Target, ribosomal subunit interface protein from Flavobacteriia (possibly one domain of it): MNIQIQAVNFNADKKLVKLIEDKIQSLTRYYDRIVGAEVYLKVQKTSEKNNKSVDLKISIPGKDPVVKKTSNTFEDALLQAISAMKNNLKRLKEKQRE

Starting binder, an antibody Fv with a heavy chain (HC) and a light chain (LC), each numbered sequentially: VH: QVQLVQSGAEVKKPGSSVKVSCKASGGSVYNGYFSWVRQAPGQGLEWMGGINPAEDTINYAQKFQGRVTITADESTSTAYMELSSLRSEDTAVYYCARPRPGFVGPYVFVIWGQGTMVTVSS VL: DIQMTQSPSTLSASVGDRVTITCRASQSIGNDLAWYQQKPGKAPKLLIYKAYTLQSGVPSRFSGSGSGTEFTLTISSLQPDDFATYYCQQDDSDPLTFGGGTKVEIK

In silico complex, binder last:
Amino acid sequence: MNIQIQAVNFNADKKLVKLIEDKIQSLTRYYDRIVGAEVYLKVQKTSEKNNKSVDLKISIPGKDPVVKKTSNTFEDALLQAISAMKNNLKRLKEKQRE
Amino acid sequence: QVQLVQSGAEVKKPGSSVKVSCKASGGSVYNGYFSWVRQAPGQGLEWMGGINPAEDTINYAQKFQGRVTITADESTSTAYMELSSLRSEDTAVYYCARPRPGFVGPYVFVIWGQGTMVTVSS
Amino acid sequence: DIQMTQSPSTLSASVGDRVTITCRASQSIGNDLAWYQQKPGKAPKLLIYKAYTLQSGVPSRFSGSGSGTEFTLTISSLQPDDFATYYCQQDDSDPLTFGGGTKVEIK
């Protein structure tokens, strides 16, 4: 699976990137035909809390489901995005069987 | 284009502390990594540590652990490095430096401050 | 800590010469190596990162090669502007470490 990660207007640590890759890879348990993933990490004006966002796009045949989550940390936003994407992929797999 | 402007040269006595500032200017607010690198006269480059405000992380080289404090003020785009318990061996030029936006660590440094000479003498 | 050993420490050369500087890491760093140029009284300037990739605005006479533990900076035809000290830096792991430098002097 090809995973593209971009840190918009900041610098991301290798530990954060590793966590992203591991969590995205775990999605293959819920949809086996994932072609790739795109992740955009953004931080908004730093004087505010809840300013770390994760945009997650998963590429599958025929569709590119997208989830966006914002939190106080990138790690928490990522976990929320992965949870939401897991549910999206389960629904898409069930429609595929219909 | 981003520029890093550091505070001026300082002369210090052994046992005291120094705090060097590094202001990023010439662009929009930038939530990037600030690193500190020093160079003793006639010597090579030595990484001291860095701060990633967007990830709320600070890392220090083991040699400086306990003597160095690195902070950042994101509202003014300014990083600070404070070195305590100064010794004559701490006489050096202190640089702040940043990688380009979007680069993933560990880092290489594209943007450098002009350097701050700190002289420690009796 | 990863030790970075540069050689030679000093090199005398003439304009037009091909110059080669070597950097050795104490353990494998993949291609996570950068080269910097520094002139007296100035901050270092990034030349090359990821062992091979030229930083924007750097002349094409500079090139990098190597992987793992052995790396080379080459200047294909030395120019007057290239008399400086050159440093390698590993960016594989913390603490970031630099080589001891290679001073390129006019012959």

Every structure and every verdict on binding given here was computed with a model; none was measured.

### Mutant 1: HC 30 and HC 104

This mutant carries two swaps: glutamine in place of HC Tyr30, in CDR-H1, and phenylalanine in place of HC Val104, in CDR-H3. A large predicted loss follows, and the parent stays as it was. In the parent, HC Tyr30 lies against target Asn9 and HC Val104 against target Ala12. The model cannot place the mutant reliably, so its new contacts are unknown. Glutamine gives up an aromatic surface while phenylalanine adds bulk; either change might hurt, and the pair does not show which one matters.

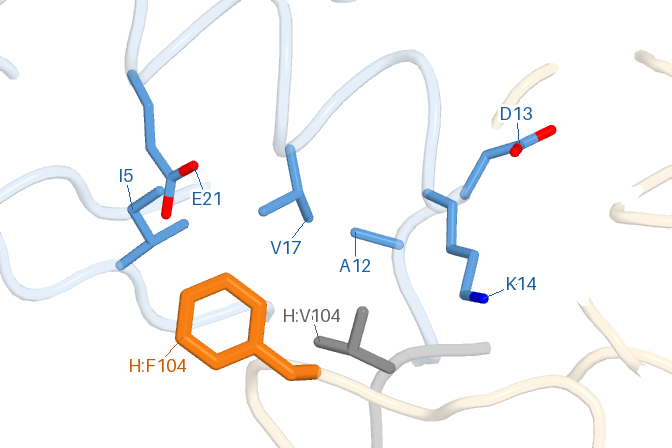
Close-up of phenylalanine in place of HC Val104, with the old side chain in gray, the new one in orange and target residues, among them Ala12, Asp13 and Lys14, in blue. Only one of the repeated predictions is pictured each time, with dashes for its possible hydrogen bonds; some don't hold up in repeat predictions, and the text doesn't count them.

### Mutant 2: HC 33

Here there is one swap, glycine in place of HC Tyr33 in CDR-H1. It makes a poorer predicted binder, and the parent is kept. HC Tyr33 packs on target Asn11 and also hydrogen-bonds to it through its own backbone. No dependable pose is available for the glycine version. The likely reason for the loss is that glycine has no side chain to cover Asn11, and since nothing else changes, the loss belongs to this position.

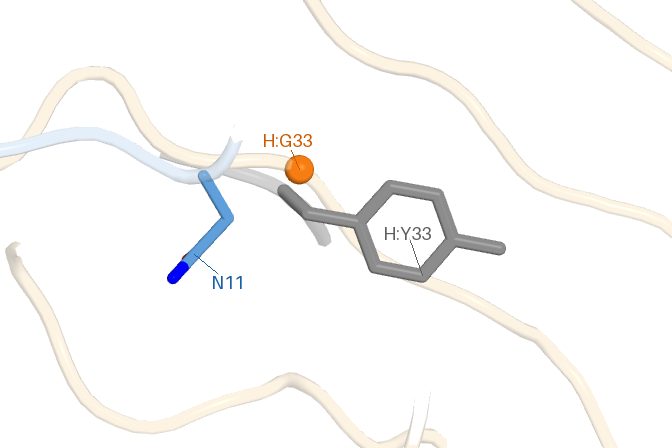
Close-up of glycine in place of HC Tyr33, with target Asn11.

### Mutant 3: HC 55, HC 103 and HC 104

Three swaps come together: asparagine in place of HC Glu55 in CDR-H2, and, in CDR-H3, glutamine in place of HC Phe103 and glutamate in place of HC Val104. The combination is expected to hurt binding badly, so the parent does not change. HC Glu55 had packed on target Ala12, Asp13 and Leu16 and hydrogen-bonded to the backbone of Asp13, although its negative charge sits close to that of Asp13. HC Phe103 had a backbone hydrogen bond to Asn11, and HC Val104 packed on Ala12. What replaces these contacts cannot be read with confidence. One plausible factor is the charge that glutamate brings to a spot where a small hydrophobic side chain had met an alanine.

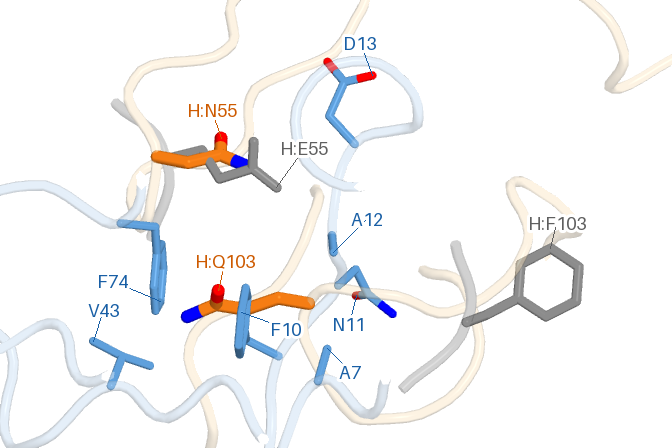
Close-up of asparagine in place of HC Glu55 and glutamine in place of HC Phe103, laid onto the earlier design's pose, with target residues including Asn11, Ala12, Asp13 and Phe74.

### Mutant 4: HC 57 and HC 103

The swaps are arginine in place of HC Thr57, in CDR-H2, and methionine in place of HC Phe103, in CDR-H3. Together they bring a predicted gain, and this mutant becomes the parent. HC Thr57 had no steady contact with the target, whereas HC Arg57 forms a salt bridge with target Asp13. HC Met103 keeps the backbone hydrogen bond to Asn11 that phenylalanine had. The new pairing of opposite charges is the likelier source of the gain, but the two swaps were not tested apart.

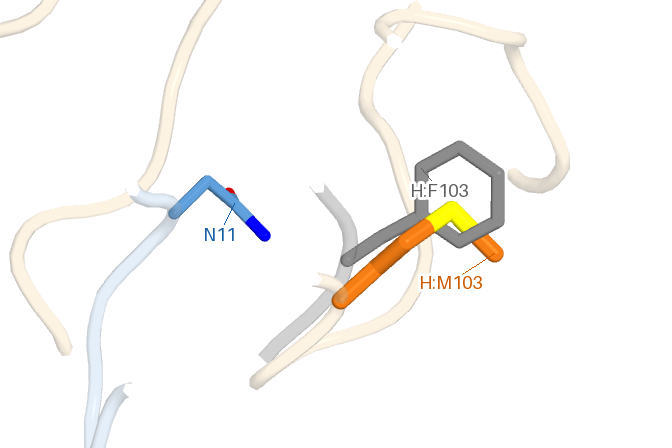
Close-up of methionine in place of HC Phe103, with target Asn11.

### Mutant 5: HC 103, LC 91 and LC 92

This mutant has leucine in place of HC Met103, threonine in place of LC Asp91 and tyrosine in place of LC Asp92, the last two in CDR-L3. Predicted binding is about unchanged, and the parent stays. HC Leu103 exchanges the backbone bond to target Asn11 for a backbone-to-backbone bond with Ala12. LC Thr91, like the aspartate before it, makes only slight contact with Lys14, while LC Tyr92 gains a backbone hydrogen bond to that lysine. HC Pro106 also comes to rest on Lys14. These modest gains and losses may simply offset one another.

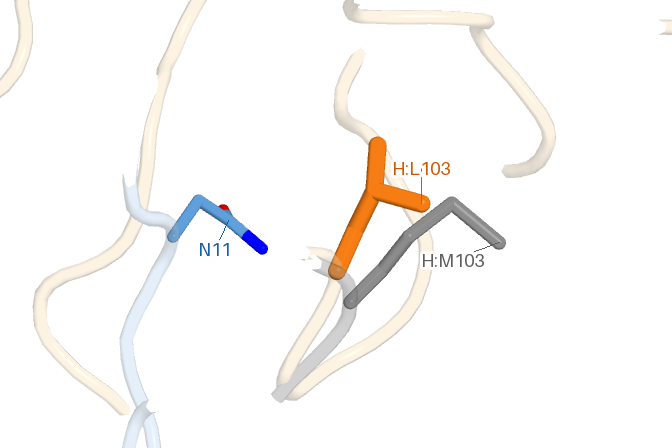
Close-up of leucine in place of HC Met103, with target Asn11.

### Mutant 6: HC 55

A single swap puts leucine in place of HC Glu55 in CDR-H2. The result is a better predicted binder, which takes over as the parent. The glutamate had hydrogen-bonded to the backbone of target Asp13 and packed on Asp13 and Leu16, with the negative charges of Asp13 and Glu75 nearby. Leucine gives up the hydrogen bond and packs on Ala12, Asp13 and Phe74 instead; HC Arg57 now packs on Lys15 as well. The gain probably comes from removing a negative charge from an acidic neighborhood and offering a hydrophobic side chain to Phe74.

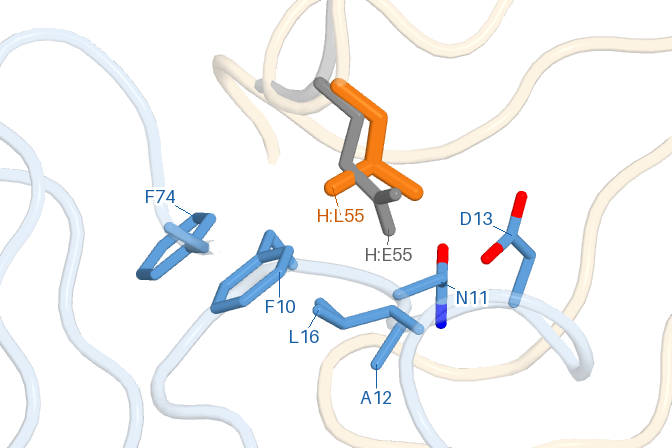
Close-up of leucine in place of HC Glu55, with target residues including Ala12, Asp13, Leu16 and Phe74.

### Mutant 7: HC 55, HC 99 and LC 91

The three swaps are phenylalanine in place of HC Leu55, threonine in place of HC Pro99 in CDR-H3, and threonine in place of LC Asp91. They are expected to hurt severely, and the parent is retained. In the parent, HC Leu55 packs on target Ala12, Asp13 and Phe74, HC Pro99 packs on Asn11, and LC Asp91 forms a salt bridge with Lys14. The mutant's own pose is too uncertain to interpret. Uncharged threonine cannot keep the salt bridge, which may contribute, but the loss cannot be divided among the three positions.

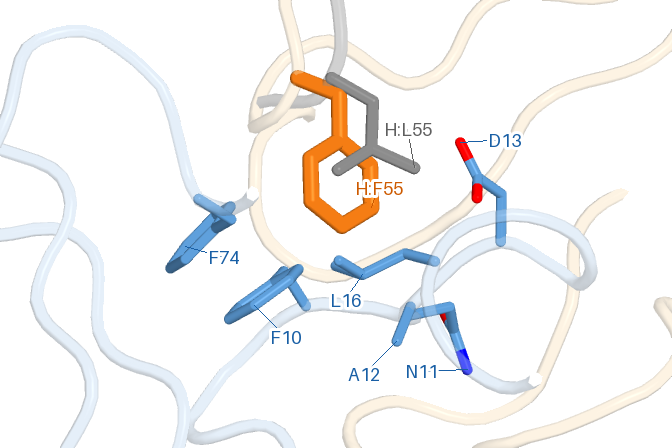
Close-up of phenylalanine in place of HC Leu55, with target residues including Ala12, Asp13, Leu16 and Phe74.

### Mutant 8: HC 102

One swap is made, asparagine in place of HC Gly102 in CDR-H3. No real change in binding is predicted, so the parent remains. The glycine had a backbone-to-backbone hydrogen bond with target Phe10. Asparagine loses it, but its side chain packs on Ala7 and hydrogen-bonds to the backbone of Asn9. Elsewhere, HC Tyr30 no longer packs on Lys45, and HC Arg57 is no longer close to the like charge of Lys15. The swap looks like an even trade of contacts.

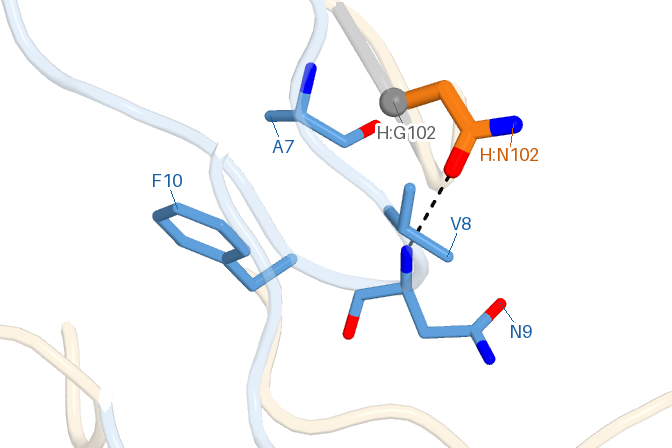
Close-up of asparagine in place of HC Gly102, with target residues Ala7, Val8, Asn9 and Phe10.

### Mutant 9: HC 54, HC 55 and LC 32

This mutant combines valine in place of HC Ala54 in CDR-H2, histidine in place of HC Leu55, and glutamine in place of LC Asp32 in CDR-L1. It is a far poorer predicted binder, and the parent holds. HC Val54 still packs on target Phe10, and HC His55 still covers Ala12, Asp13, Leu16 and Phe74. LC Gln32 loses the aspartate's salt bridge with Lys14, and LC Asp91 loses its own. HC Tyr30 also leaves Lys45, while HC Tyr107 gains a hydrogen bond to the backbone of Ala12. So many contacts survive that they do not explain a fall of this size.

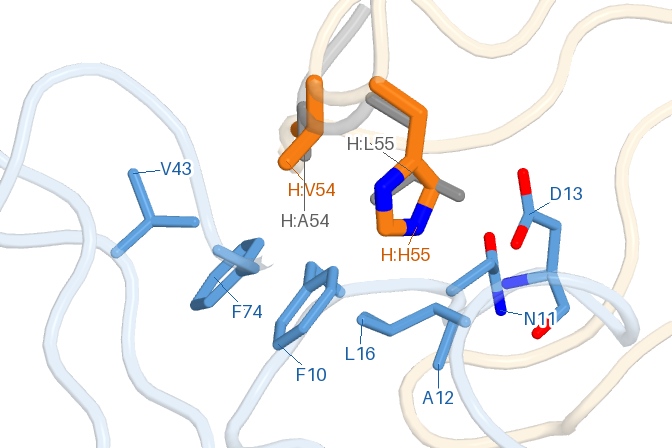
Close-up of histidine in place of HC Leu55 and valine in place of HC Ala54, with target residues including Phe10, Ala12, Asp13 and Phe74.

### Mutant 10: HC 102, HC 105 and LC 32

The swaps are asparagine in place of HC Gly102, alanine in place of HC Gly105 in CDR-H3, and tyrosine in place of LC Asp32. A predicted gain results, and this mutant is the new parent. HC Asn102 packs on target Ala7 and Val8 and hydrogen-bonds to the backbone of Asn9. HC Ala105 keeps the glycine's backbone-to-backbone bond with Ala12 and adds packing on Asp13 and Lys14. HC Tyr107 gains hydrogen bonds to the backbones of Asn11 and Ala12. Against that, LC Tyr32 scarcely meets Lys14, and the salt bridges from LC Asp32 and LC Asp91 are both gone. Because asparagine at HC 102 made no difference alone, the gain probably depends on the other swaps or on the combination.

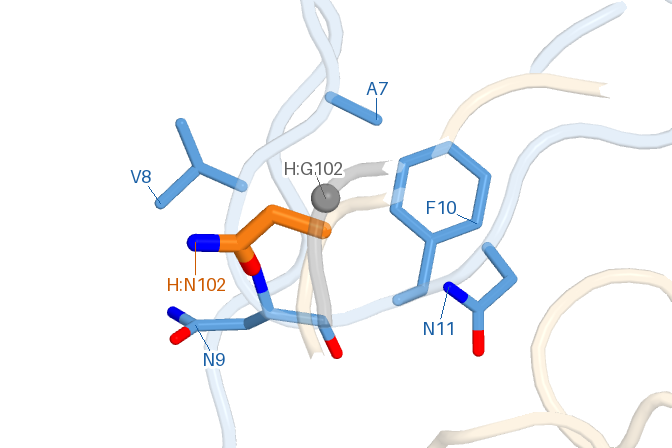
Close-up of asparagine in place of HC Gly102, with target residues including Ala7, Val8, Asn9 and Phe10.

### Mutant 11: HC 55

Histidine in place of HC Leu55 is the only swap. It gives a predicted loss, and the parent is unchanged. The leucine packs on target Phe10, Asp13 and Phe74. The histidine hydrogen-bonds to the backbone of Asp13 and packs on Asp13 and Leu16, but no longer on either phenylalanine; HC Met103 gains a backbone-to-backbone bond with Ala12. The more polar side chain is probably a weaker match for this partly hydrophobic patch, and the added hydrogen bonds do not make up for it.

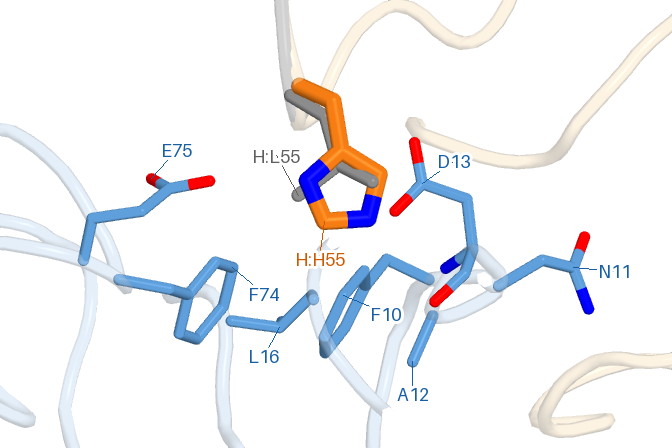
Close-up of histidine in place of HC Leu55, with target residues including Phe10, Asp13, Leu16 and Phe74.

### Mutant 12: HC 28, HC 100 and HC 107

Three swaps are introduced: arginine in place of HC Ser28 in CDR-H1, and, in CDR-H3, glutamine in place of HC Arg100 and glycine in place of HC Tyr107. The mutant is a poorer predicted binder, and the parent carries on. HC Ser28 loses its hydrogen bond to target Asn9, while HC Gln100 preserves the backbone bond to Asn11. HC Tyr107 had packed on Asn11, Ala12 and Asp13 and hydrogen-bonded to their backbones; glycine has no steady contact. HC Asn31, HC Val104 and HC Ala105 also lose packing, and HC Pro106 gains some on Asn11. The missing side chain at HC 107 is a likely contributor, though not an isolated one.

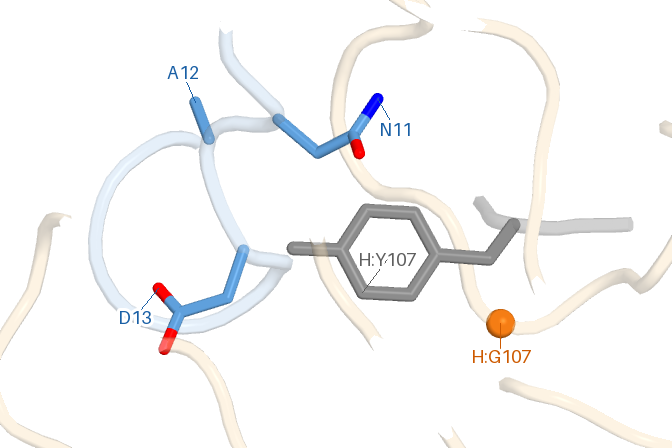
Close-up of glycine in place of HC Tyr107, with target residues Asn11, Ala12 and Asp13.

### Mutant 13: HC 57 and HC 102

Threonine in place of HC Arg57 is paired with glycine in place of HC Asn102, returning both positions to their starting residues. The pair is expected to hurt, and the parent stays in place. HC Arg57 had salt bridges with target Asp13 and Glu75 and packed on Lys15, despite the like charge there; threonine only grazes Asp13. HC Gly102 recovers the backbone bond with Phe10 but gives up the asparagine's contacts with Ala7, Val8 and Asn9. HC Val104 also loses its packing on Ile5 and Gln6. The loss of a positive charge facing two acidic residues probably matters, though the swaps are not separated.

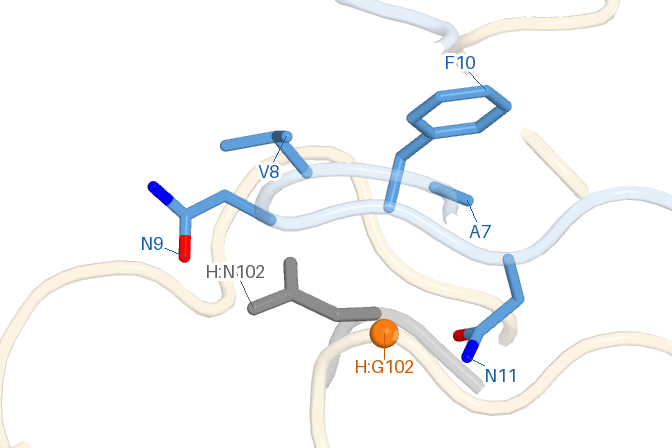
Close-up of glycine in place of HC Asn102, with target residues including Ala7, Val8, Asn9 and Phe10.

### Mutant 14: HC 31, HC 102 and LC 92

The swaps here are glutamine in place of HC Asn31 in CDR-H1, arginine in place of HC Asn102, and glutamate in place of LC Asp92. Binding is predicted to drop sharply, and the parent is kept. HC Asn31 had packed on target Val43, but HC Gln31 only skims Asn9, Phe10 and Asn11. HC Arg102 packs on Val8 and hydrogen-bonds to its backbone, leaving Ala7 and Asn9. LC Glu92 retains both the salt bridge and the backbone bond to Lys14, and HC Val104 loses Ile5. Arginine's extra size and charge may suit the HC 102 site poorly, but the contacts do not fully account for so large a drop.

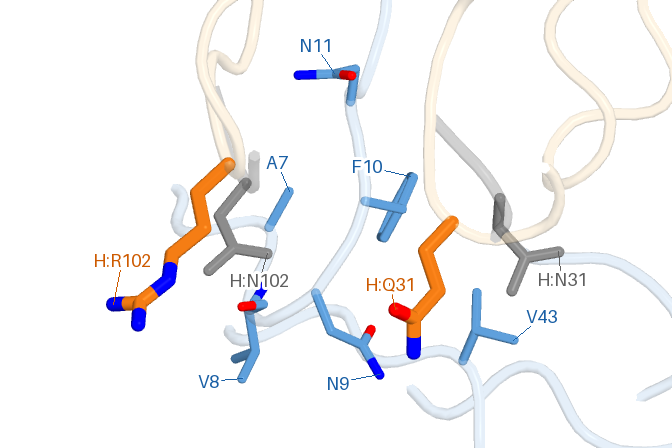
Close-up of arginine in place of HC Asn102 and glutamine in place of HC Asn31, with target residues including Ala7, Val8, Asn9 and Val43.

### Mutant 15: HC 30, HC 107 and HC 110

This mutant has tryptophan in place of HC Tyr30, phenylalanine in place of HC Tyr107, and aspartate in place of HC Val110 in CDR-H3. It is a better predicted binder and becomes the parent. HC Tyr30 had packed on target Lys45 alone; HC Trp30 covers Val43, Gln44 and Lys45. HC Phe107 loses the tyrosine's hydrogen bonds but still packs on Asn11, Ala12 and Asp13. Position HC 110 has no steady contact before or after. HC Arg98 gains a hydrogen bond to Asn11, and LC Asp91 regains its salt bridge with Lys14, while LC Asp92 loses its backbone bond there. Tryptophan's larger aromatic surface may account for part of the gain.

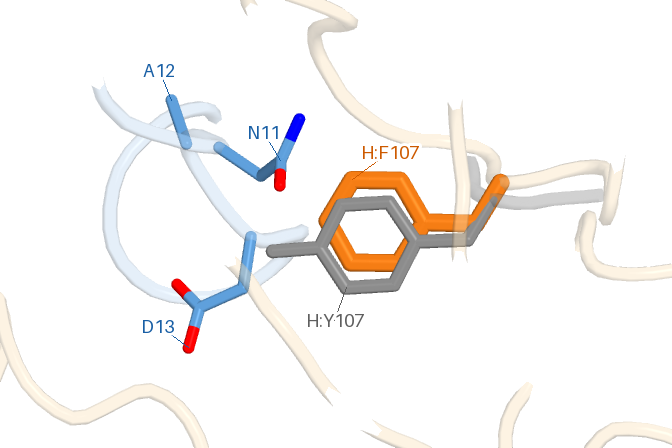
Close-up of phenylalanine in place of HC Tyr107, with target residues Asn11, Ala12 and Asp13.

### Mutant 16: HC 57, HC 100 and LC 92

Tyrosine in place of HC Arg57, tyrosine in place of HC Arg100 and glutamine in place of LC Asp92 are made together. A large predicted loss results, and the parent stands. HC Arg57 had its salt bridges with target Asp13 and Glu75, HC Arg100 a backbone hydrogen bond to Asn11, and LC Asp92 only a slight contact with Lys14. The mutant's pose is not reliable enough to show what takes their place. Tyrosine cannot supply the positive charge lost at HC 57, which may be part of the reason.

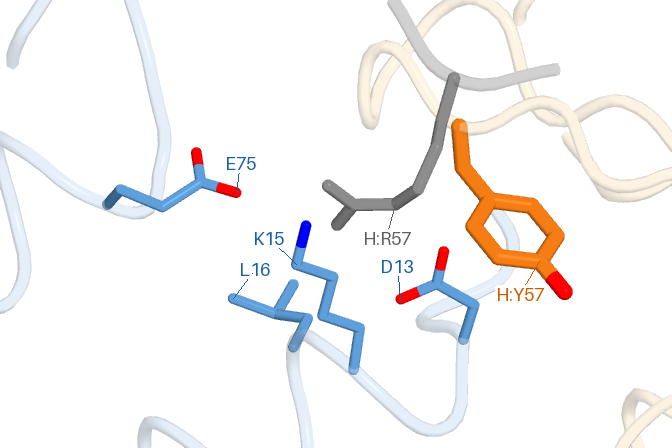
Close-up of tyrosine in place of HC Arg57, laid onto the earlier design's pose, with target residues Asp13, Lys15, Leu16 and Glu75.

### The final design

Mutant 15 is the best design overall, and by a large margin the better predicted binder when compared with the start. It differs from the start at HC Trp30, Leu55, Arg57, Asn102, Met103, Ala105, Phe107 and Asp110, and at LC Tyr32.

Final binder, HC then LC: VH: QVQLVQSGAEVKKPGSSVKVSCKASGGSVWNGYFSWVRQAPGQGLEWMGGINPALDRINYAQKFQGRVTITADESTSTAYMELSSLRSEDTAVYYCARPRPNMVAPFVFDIWGQGTMVTVSS VL: DIQMTQSPSTLSASVGDRVTITCRASQSIGNYLAWYQQKPGKAPKLLIYKAYTLQSGVPSRFSGSGSGTEFTLTISSLQPDDFATYYCQQDDSDPLTFGGGTKVEIK

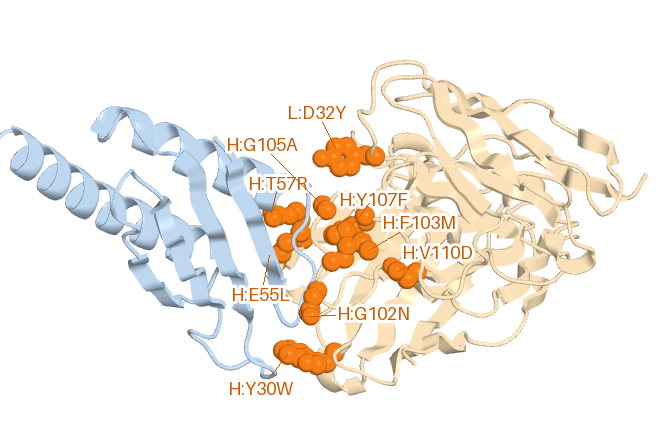
The whole final complex, with the target in pale blue, the binder in pale orange and the side chains that differ from the start as orange spheres.

### What this target wants from a binder

The predictions favor a heavy chain that wraps the target loop from Asn9 to Asp13, with Asn11 at its center. HC Tyr33, Arg100 and Met103 reach Asn11 through their backbones, HC Asn52 bonds to its backbone, and HC Arg98 hydrogen-bonds to it. Of these, only HC Tyr33 is tested alone, and losing its side chain is expected to hurt.

The clearest lesson is at HC 55, beside target Phe10, Asp13, Leu16 and Phe74. Leucine is favored over both glutamate and histidine in single swaps. Asparagine and phenylalanine appear only in failing combinations, so their own effects stay open.

At HC 57, the predictions favor arginine, facing target Asp13 and Glu75. Every mutant that gains it improves and every one that loses it declines, but always alongside other swaps.

A broad aromatic side chain seems to suit HC 30, near target Val43 to Lys45, and an aromatic one also seems to suit HC 107, over Asn11 to Asp13. At HC 107 the tyrosine's hydrogen bonds appear dispensable. Small residues sit well at HC 104 and HC 105, where valine and alanine pack close to Ala12. Asparagine at HC 102 is neutral alone and may help only in company.

On the light chain, acidic residues at LC 91 and LC 94 can pair with target Lys14. The salt bridge from LC 32 seems unnecessary, since a mutant without it still improves.

The predictions advise against a negative charge at HC 55 and against stripping the side chain from HC 33. More tentatively, they also caution against losing the positive charge at HC 57, the aromatic ring at HC 107, or the valine at HC 104, for which both phenylalanine and glutamate appear only in mutants that fall far behind.